User: This site on a plant BolA-like protein mixes exposed leucines with charged and polar side chains on a helix, beside a strand whose backbone offers hydrogen bonds. How can a nanobody satisfy both surfaces?

Target: MGVTKEQVESSLNSKLNPSHLEVTDISGGCGSSFAVEIVSEQFEGKKLLERHRMVNAALEEEMKEIHALSVKKAVTPEQWKKQQESNQSNPAA

Starting nanobody: QVQLVEYGGGSVQAGGYLRLSCVASGSTSSIDLMGWYRQAPGKERELVASILSHGSTLYADSVKGRFTISRDNAKNTVYLQMNSLKPEDTAVYYCAAAGSGTTSLDYWGQGTQVTVSS

This is the structural model for those sequences.
């Protein structure tokens, strides 16, 4: 028995205060593998590697029970807005 | 000290695949993060993928869905499976590593060339 999607969401909301958060159980509902897209002002000034560590630190307790975590996106609100504008203008690169 | 050596680079046609490996030797018990970076001619070095010792992964947007990073902690080896290769993936690929609690990449390999022809 793994961790619930809601537990992962709760920890990320509490620790990183995201403006957008999407958590997907990619283990078919078993709670052992998750994918995360997260938008947070706390990523401002942080390179992608540090953001990877920040997300994992926020989920330190959950990672004891989770088999795999995929950080699909970790961006600032400004980066998220620019990505949305680019998708409207150039949906394929 | 830690030494990193990359293997598996080469030339392929677009749509092809390559599998890179990076073997770490030396004082490897302090390493918790390994990753792949790449540098194309005239461009800055960029992160491609990173993996922590407990299996957490992160990918650059440009490679998501095509590249897979994996790790064999017993062999101190990290892999990058590169599928659906595009000419824009052409670059020198570097293995890099960092110890726990740091975002500084203390160790770098010499790099391996990947060339994707259209």
């Amino acid at each position: 028995m793994g961790v619930t999607k809601e537990q992962v969401e709760s920890s990320l909301n509490s620790k990183l205060n995201p403006s957008h958060l999407e958590v997907t159980d990619i283990s078919g509902g078993c709670g052992s593998s998750f994918a995360v897209e997260i938008v947070s002002e706390q990523f401002e000034g942080k390179k992608l590697l540090e953001r990877h560590r920040m997300v994992n630190a926020a989920l330190e307790e959950e990672m004891k029970e989770i088999h795999a975590l995929s950080v699909k996106k970790a961006v600032t609100p400004e980066q998220w807005k620019k990505q949305q504008e680019s998708n409207q203008s150039n949906p394929a690169a | 000290q830690v030494q990193l050596v990359e293997y598996g680079g080469g030339s392929v046609q677009a749509g092809g695949y390559l599998r890179l490996s990076c073997v770490a030797s030396g004082s490897t018990s302090s390493i918790d993060l390994m990753g792949w970076y790449r540098q194309a001619p005239g461009k800055e070095r960029e992160l491609v993928a990173s993996i922590l010792s407990h299996g957490s992964t992160l990918y650059a947007d440009s490679v998501k869905g095509r590249f897979t990073i994996s790790r064999d902690n017993a062999k101190n080896t990290v892999y990058l499976q590169m599928n659906s290769l595009k000419p824009e993936d052409t670059a020198v690929y570097y293995c890099a590593a960092a110890g726990s609690g740091t975002t500084s990449l203390d160790y770098w390999g010499q790099g391996t060339q990947v060339t994707v022809s259209s």

Model: It begins with CDR2 along the target's strand and helix, while CDR1 and CDR3 meet the helix around Leu49 and Arg53. All structures here are computed models, and all outcomes are predictions rather than measurements. Numbering is sequential along each chain and follows no antibody scheme. Each trial mutates the best binder so far, called the baseline.

User: What about glycine 99 to alanine, threonine 103 to serine and serine 104 to aspartate?

Model: In CDR3, the Gly99 backbone hydrogen-bonds to target Arg53, Thr103 rests against target Glu50, and Ser104 has no steady partner. The set is predicted to be neutral, so the baseline stays. The variant's placement is too uncertain to explain why.

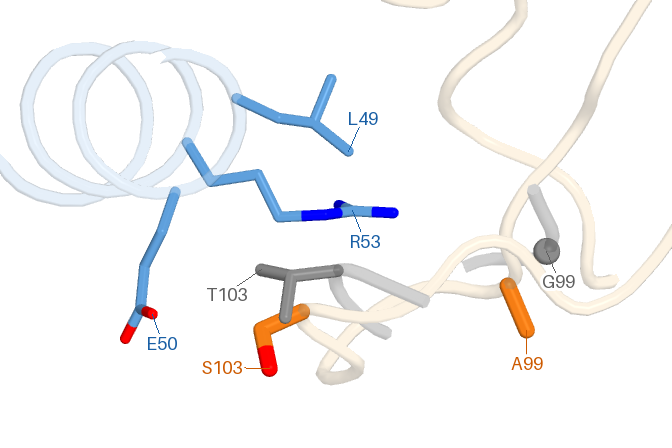
Glycine 99 to alanine and threonine 103 to serine near target Glu50 and Arg53, with old side chains gray, new ones orange and target residues blue. Throughout, dashed lines are the polar contacts of just the one model drawn; the text goes by what most predictions agree on, which may be fewer bonds.

User: And serine 56 to tyrosine with threonine 57 to glutamate?

Model: In CDR2, Ser56 hydrogen-bonds to target His52 and Asn56 and touches Leu69, while Thr57 pairs backbone to backbone with target Leu69 and Val71. The predicted effect is negative. No reliable binding arrangement emerges, and either mutation could be responsible.

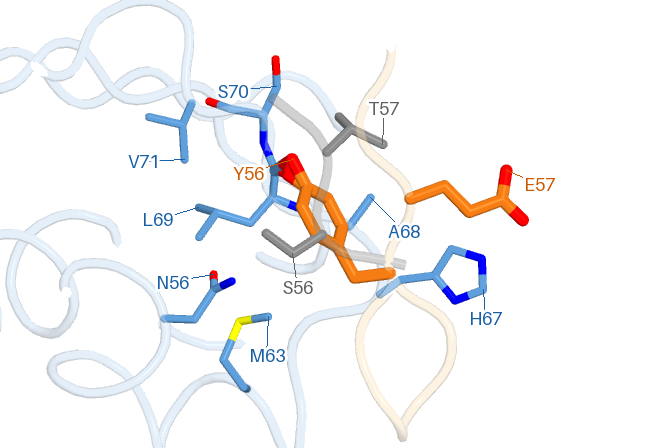
Serine 56 to tyrosine and threonine 57 to glutamate, with target Asn56, Leu69 and Val71.

User: What does serine 56 to tyrosine do alone?

Model: Replacing this link to target His52 and Asn56 is predicted to be deleterious. The new contacts are uncertain, but a bulky ring probably cannot fit where the small hydroxyl bonds.

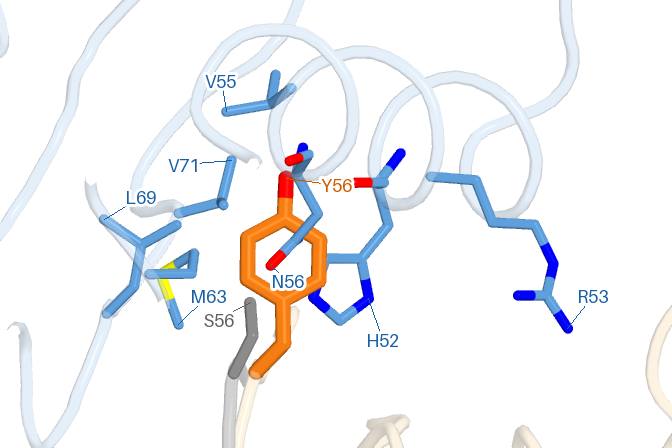
Serine 56 to tyrosine, overlaid on the earlier pose beside target His52, Asn56 and Leu69.

User: How about leucine 105 to tyrosine?

Model: Leu105 in CDR3 lies against target Leu49. The mutation has a negative predicted effect and leaves no dependable pose. A larger, more polar ring may suit that hydrophobic spot poorly.

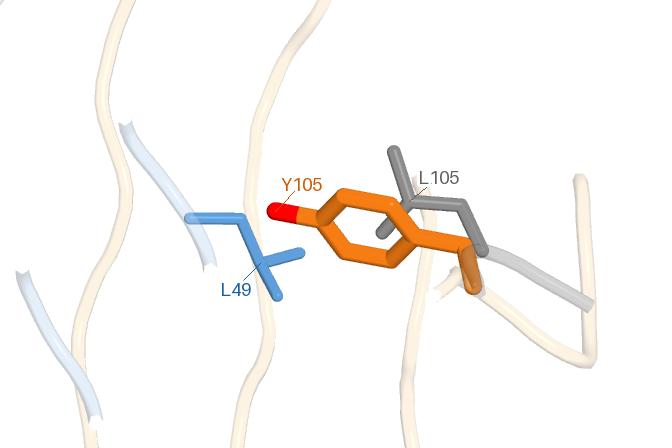
Leucine 105 to tyrosine beside target Leu49.

User: What about leucine 52 to phenylalanine, alanine 98 to leucine and serine 100 to alanine?

Model: Leu52 in CDR2 contacts target Asn56. In CDR3, Ala98 grazes target Arg53 and Ser100 has no lasting contact. The prediction is neutral, and the starting design remains the baseline. Phe52 spreads across target His52, Arg53 and Asn56, and Ala100 brushes that arginine. Binder Leu98 and Leu47 reach target Leu49 as Leu105 loses it, so gains and losses may cancel.

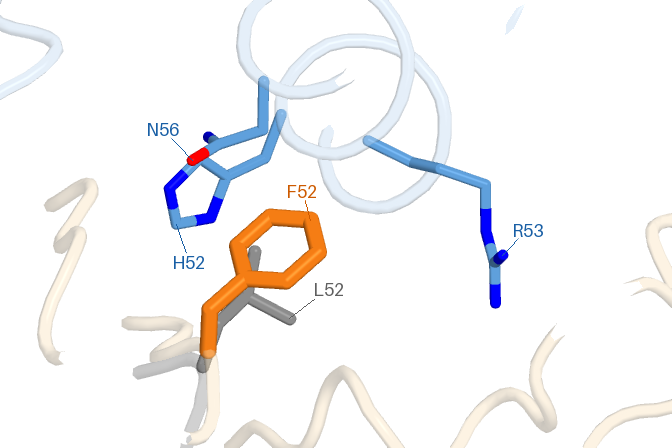
Leucine 52 to phenylalanine with target His52, Arg53 and Asn56.

User: And leucine 52 to glutamine with threonine 57 to glutamate?

Model: Leu52 touches target Asn56, and Thr57 pairs with the target strand. Together the mutations are predicted to be deleterious, with no clear placement. Lost hydrophobic packing or added charge might be the cause.

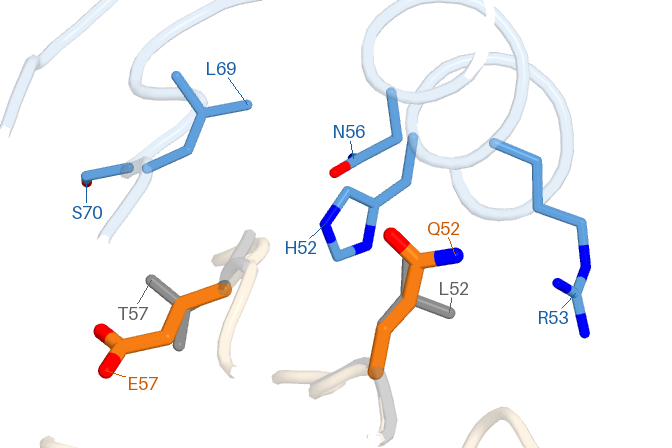
Leucine 52 to glutamine and threonine 57 to glutamate, overlaid on the earlier pose near target Asn56 and Leu69.

User: What of leucine 52 to lysine with glycine 101 to aspartate?

Model: Leu52 meets target Asn56, while Gly101 in CDR3 only skims target Arg53. The predicted effect is negative, and the complex is poorly defined. Lysine could be repelled by that arginine, though its effect is not isolated.

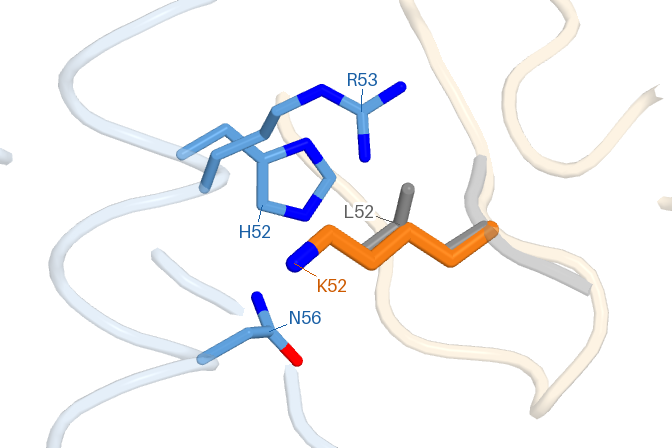
Leucine 52 to lysine, overlaid on the earlier pose near target His52, Arg53 and Asn56.

User: How about glycine 55 to aspartate, serine 56 to lysine and leucine 58 to lysine?

Model: In CDR2, Gly55 lightly touches target Leu69, Ser56 bonds to the helix, and Leu58 nestles among target Leu48, His52 and Val71. This trial is predicted to be deleterious. No trustworthy pose results, but burying charges here would probably cost favorable interactions with water.

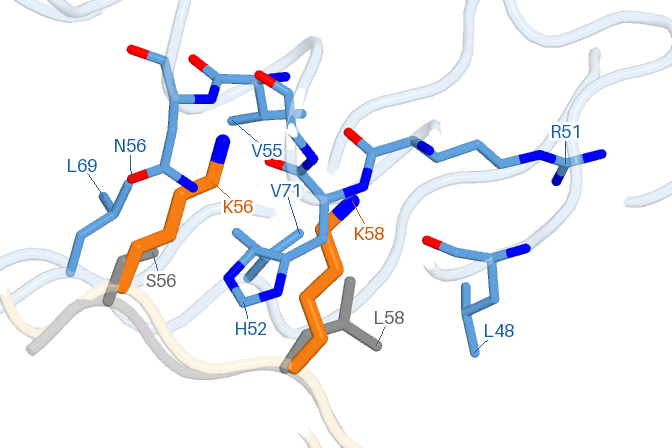
Serine 56 to lysine and leucine 58 to lysine, overlaid on the earlier pose near target Leu48, His52 and Val71.

User: What about leucine 52 to phenylalanine, threonine 57 to tyrosine and leucine 105 to isoleucine?

Model: The old residues contact the target's Asn56, strand backbone and Leu49, respectively. The combination is predicted to be strongly beneficial and becomes the baseline. Phe52 covers target His52, Arg53 and Asn56. Tyr57 keeps the backbone pairing and adds packing against target Leu69 and Ser70. Ile105 still meets target Leu49, while framework Lys64 stops packing against target Lys72 and no longer sits near the like-charged Lys73.

The rings plausibly bury more surface, and repulsion may ease. No single mutation earns the credit, especially since Phe52 also appears in a neutral trial.

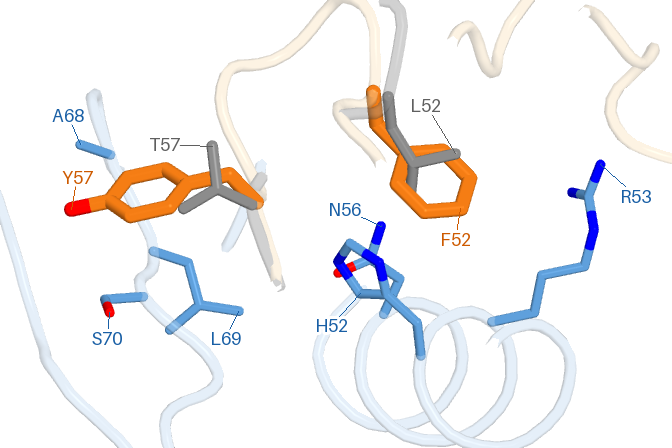
Leucine 52 to phenylalanine and threonine 57 to tyrosine, with target His52, Arg53, Leu69 and Ser70.

User: And phenylalanine 52 to tyrosine?

Model: Phe52 lies over target His52, Arg53 and Asn56. The mutation is predicted to be neutral, so phenylalanine stays. Tyrosine keeps that packing and hydrogen-bonds to target Arg53, while binder His54 gains a bond to target Asn56. These bonds may merely replace ones made with water.

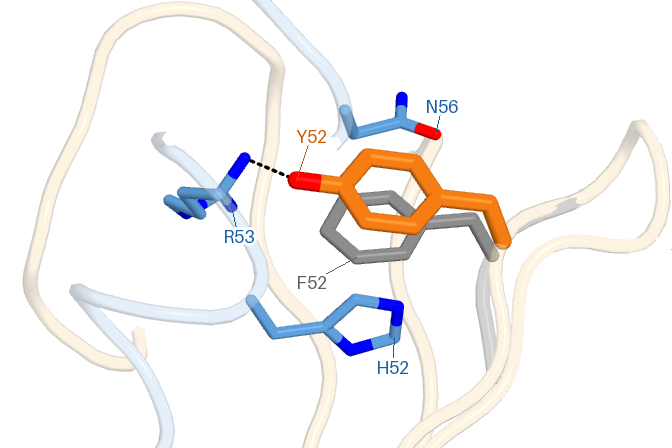
Phenylalanine 52 to tyrosine beside target His52, Arg53 and Asn56.

User: What does leucine 58 to aspartate do?

Model: Leu58 sits against target Leu48, His52 and Val71. The predicted effect is strongly negative, with no convincing pose. A short, charged side chain probably cannot replace leucine on this largely nonpolar patch.

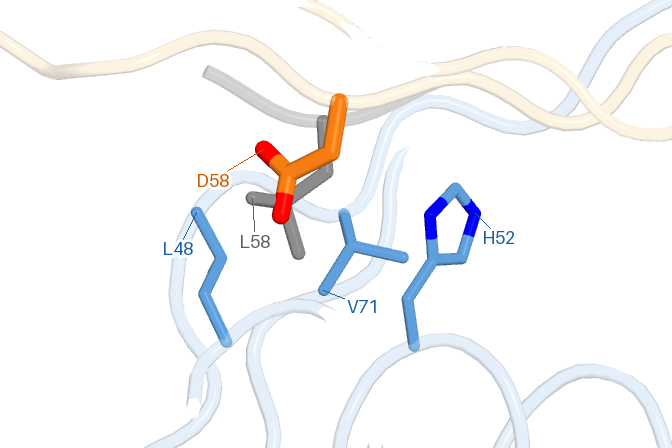
Leucine 58 to aspartate with target Leu48, His52 and Val71.

User: How about serine 56 to glutamate with isoleucine 105 to leucine?

Model: Ser56 bonds to target His52 and Asn56, and Ile105 touches target Leu49. The pair is predicted to be strongly deleterious, and its contacts are unresolved. Glutamate may crowd the serine's site, although restoring leucine could also contribute.

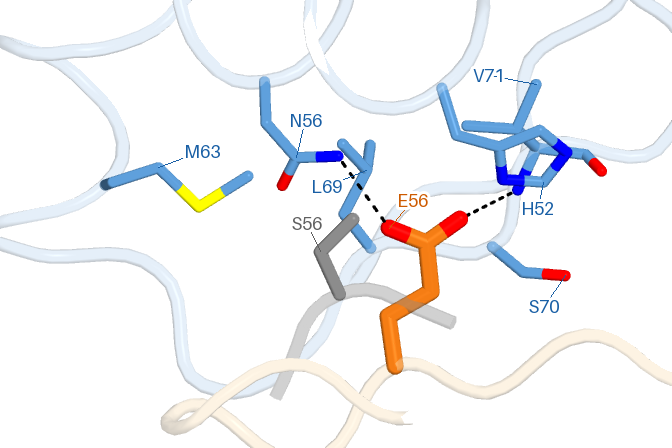
Serine 56 to glutamate near target His52, Asn56 and Leu69.

User: And serine 50 to histidine?

Model: Ser50 in CDR2 hydrogen-bonds to target His52. The predicted effect is positive, and His50 joins the baseline. It keeps that bond and also reaches target Leu49. Some contacts disappear: Phe52 with target Asn56, Leu58 with target His52, and Ile105 with target Leu49. A ring that both bonds and packs may outweigh those losses.

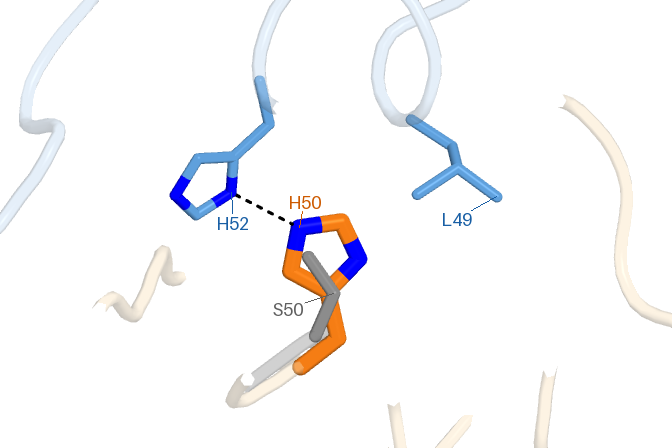
Serine 50 to histidine beside target Leu49 and His52.

User: What about glycine 101 to leucine?

Model: Gly101 makes only glancing contact with target Arg53. Leucine is predicted to be deleterious and finds no steady partner. The contacts explain little, though the loop may need glycine's flexibility.

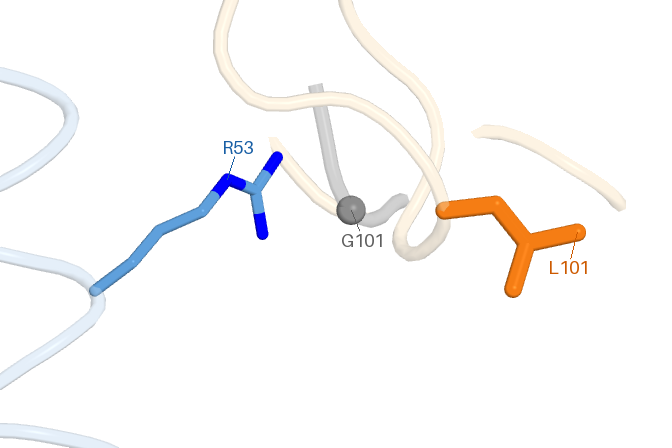
Glycine 101 to leucine with target Arg53.

User: What of serine 56 to valine, serine 100 to aspartate and threonine 102 to aspartate?

Model: Ser56 bonds to target His52 and Asn56. In CDR3, Ser100 now brushes target Arg53, to which the Thr102 backbone hydrogen-bonds. The predicted effect is strongly negative, without a reliable pose. Valine lacks serine's hydroxyl, which may matter, and placing acids near the arginine does not rescue the set.

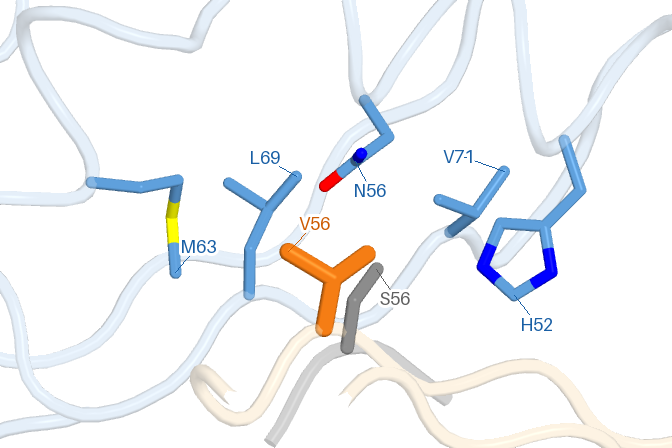
Serine 56 to valine near target His52, Asn56 and Leu69.

User: How about glycine 55 to glutamine with threonine 103 to isoleucine?

Model: In this baseline, Gly55 pairs its backbone with target Leu69, and Thr103 touches target Glu50. The mutations are predicted to be beneficial, and both carry forward. Gln55 keeps the backbone bond and adds packing against target Ala68, while Ile103 stays against target Glu50. Wider coverage of the strand may help, but the two contributions cannot be separated.

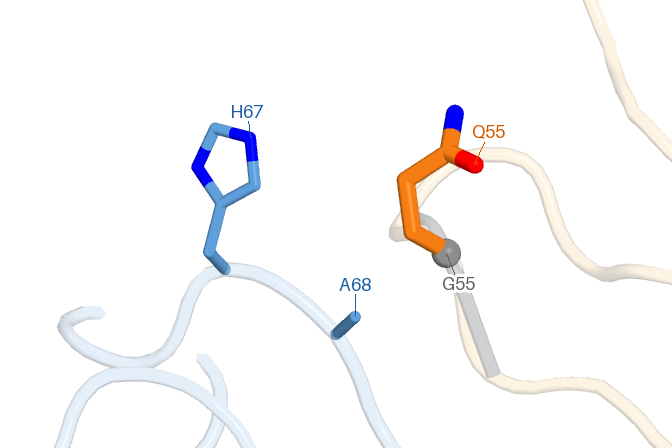
Glycine 55 to glutamine beside target His67 and Ala68.

User: And phenylalanine 52 to tyrosine, tyrosine 57 to valine and leucine 58 to isoleucine?

Model: Phe52 covers target His52 and Arg53, Tyr57 pairs with the strand and lies against target Leu69 and Ser70, and Leu58 contacts target Leu48, His52 and Val71. The set is predicted to be strongly deleterious, with no well-defined complex. Since Tyr52 alone is neutral on an earlier baseline, the likelier causes are the lost ring at 57 or the altered branching at 58.

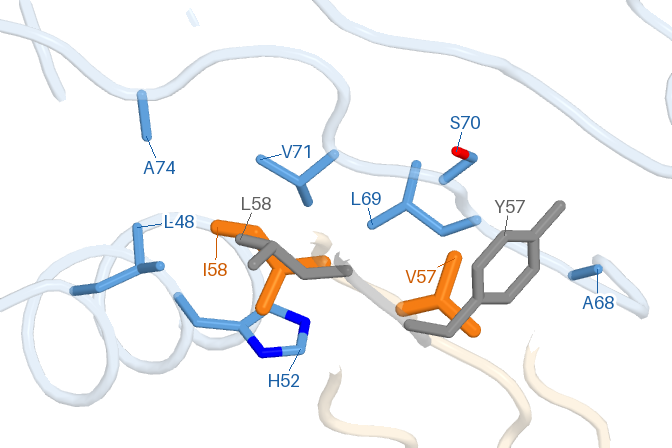
Tyrosine 57 to valine and leucine 58 to isoleucine, with target Leu48, Leu69, Ser70 and Val71.

User: Which design is best overall?

Model: It carries serine 50 to histidine, leucine 52 to phenylalanine, glycine 55 to glutamine, threonine 57 to tyrosine, threonine 103 to isoleucine and leucine 105 to isoleucine. Its predicted binding is far better than the starting design's, and its interface is modelled with confidence.

Final nanobody: QVQLVEYGGGSVQAGGYLRLSCVASGSTSSIDLMGWYRQAPGKERELVAHIFSHQSYLYADSVKGRFTISRDNAKNTVYLQMNSLKPEDTAVYYCAAAGSGTISIDYWGQGTQVTVSS

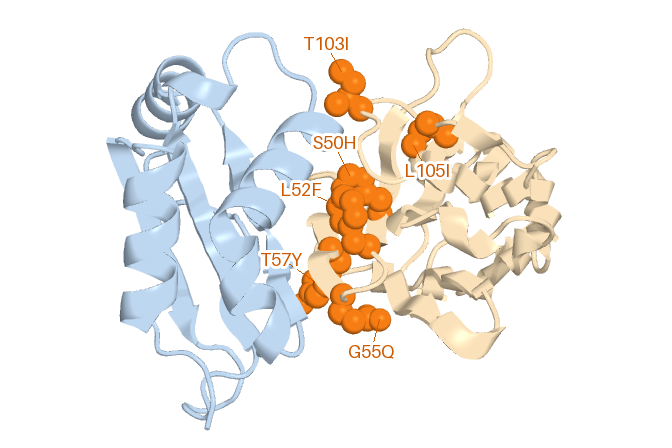
The whole final complex, with the target pale blue, the binder pale orange and side chains that differ from the start as orange spheres.

User: So what does this target want from a binder?

Model: The predictions favor a CDR2 that grips strand and helix together. Binder positions 55 and 57 pair with the target backbone at Leu69 and Val71, with glutamine and tyrosine adding packing. Position 56 suits a small hydrogen-bonding serine, and 58 suits leucine against target Leu48 and Val71. On the helix, histidine at 50 combines bonding with packing, and an aromatic ring at 52 covers target His52 and Arg53. That arginine also takes a salt bridge from binder Asp32 and backbone bonds from Gly99 and Thr102, while binder Leu33 and Ile103 meet target Leu49 and Glu50. Among the retained mutations, only His50 shows its predicted benefit in isolation.

The predictions disfavor tyrosine at binder position 56 or 105, aspartate at 58 and leucine at 101. Every trial that replaces Ser56 or Leu58, or puts lysine or an acid into CDR2, has a negative predicted effect, although most combine several mutations. The models favor extending the packing around these anchors while leaving the anchors intact.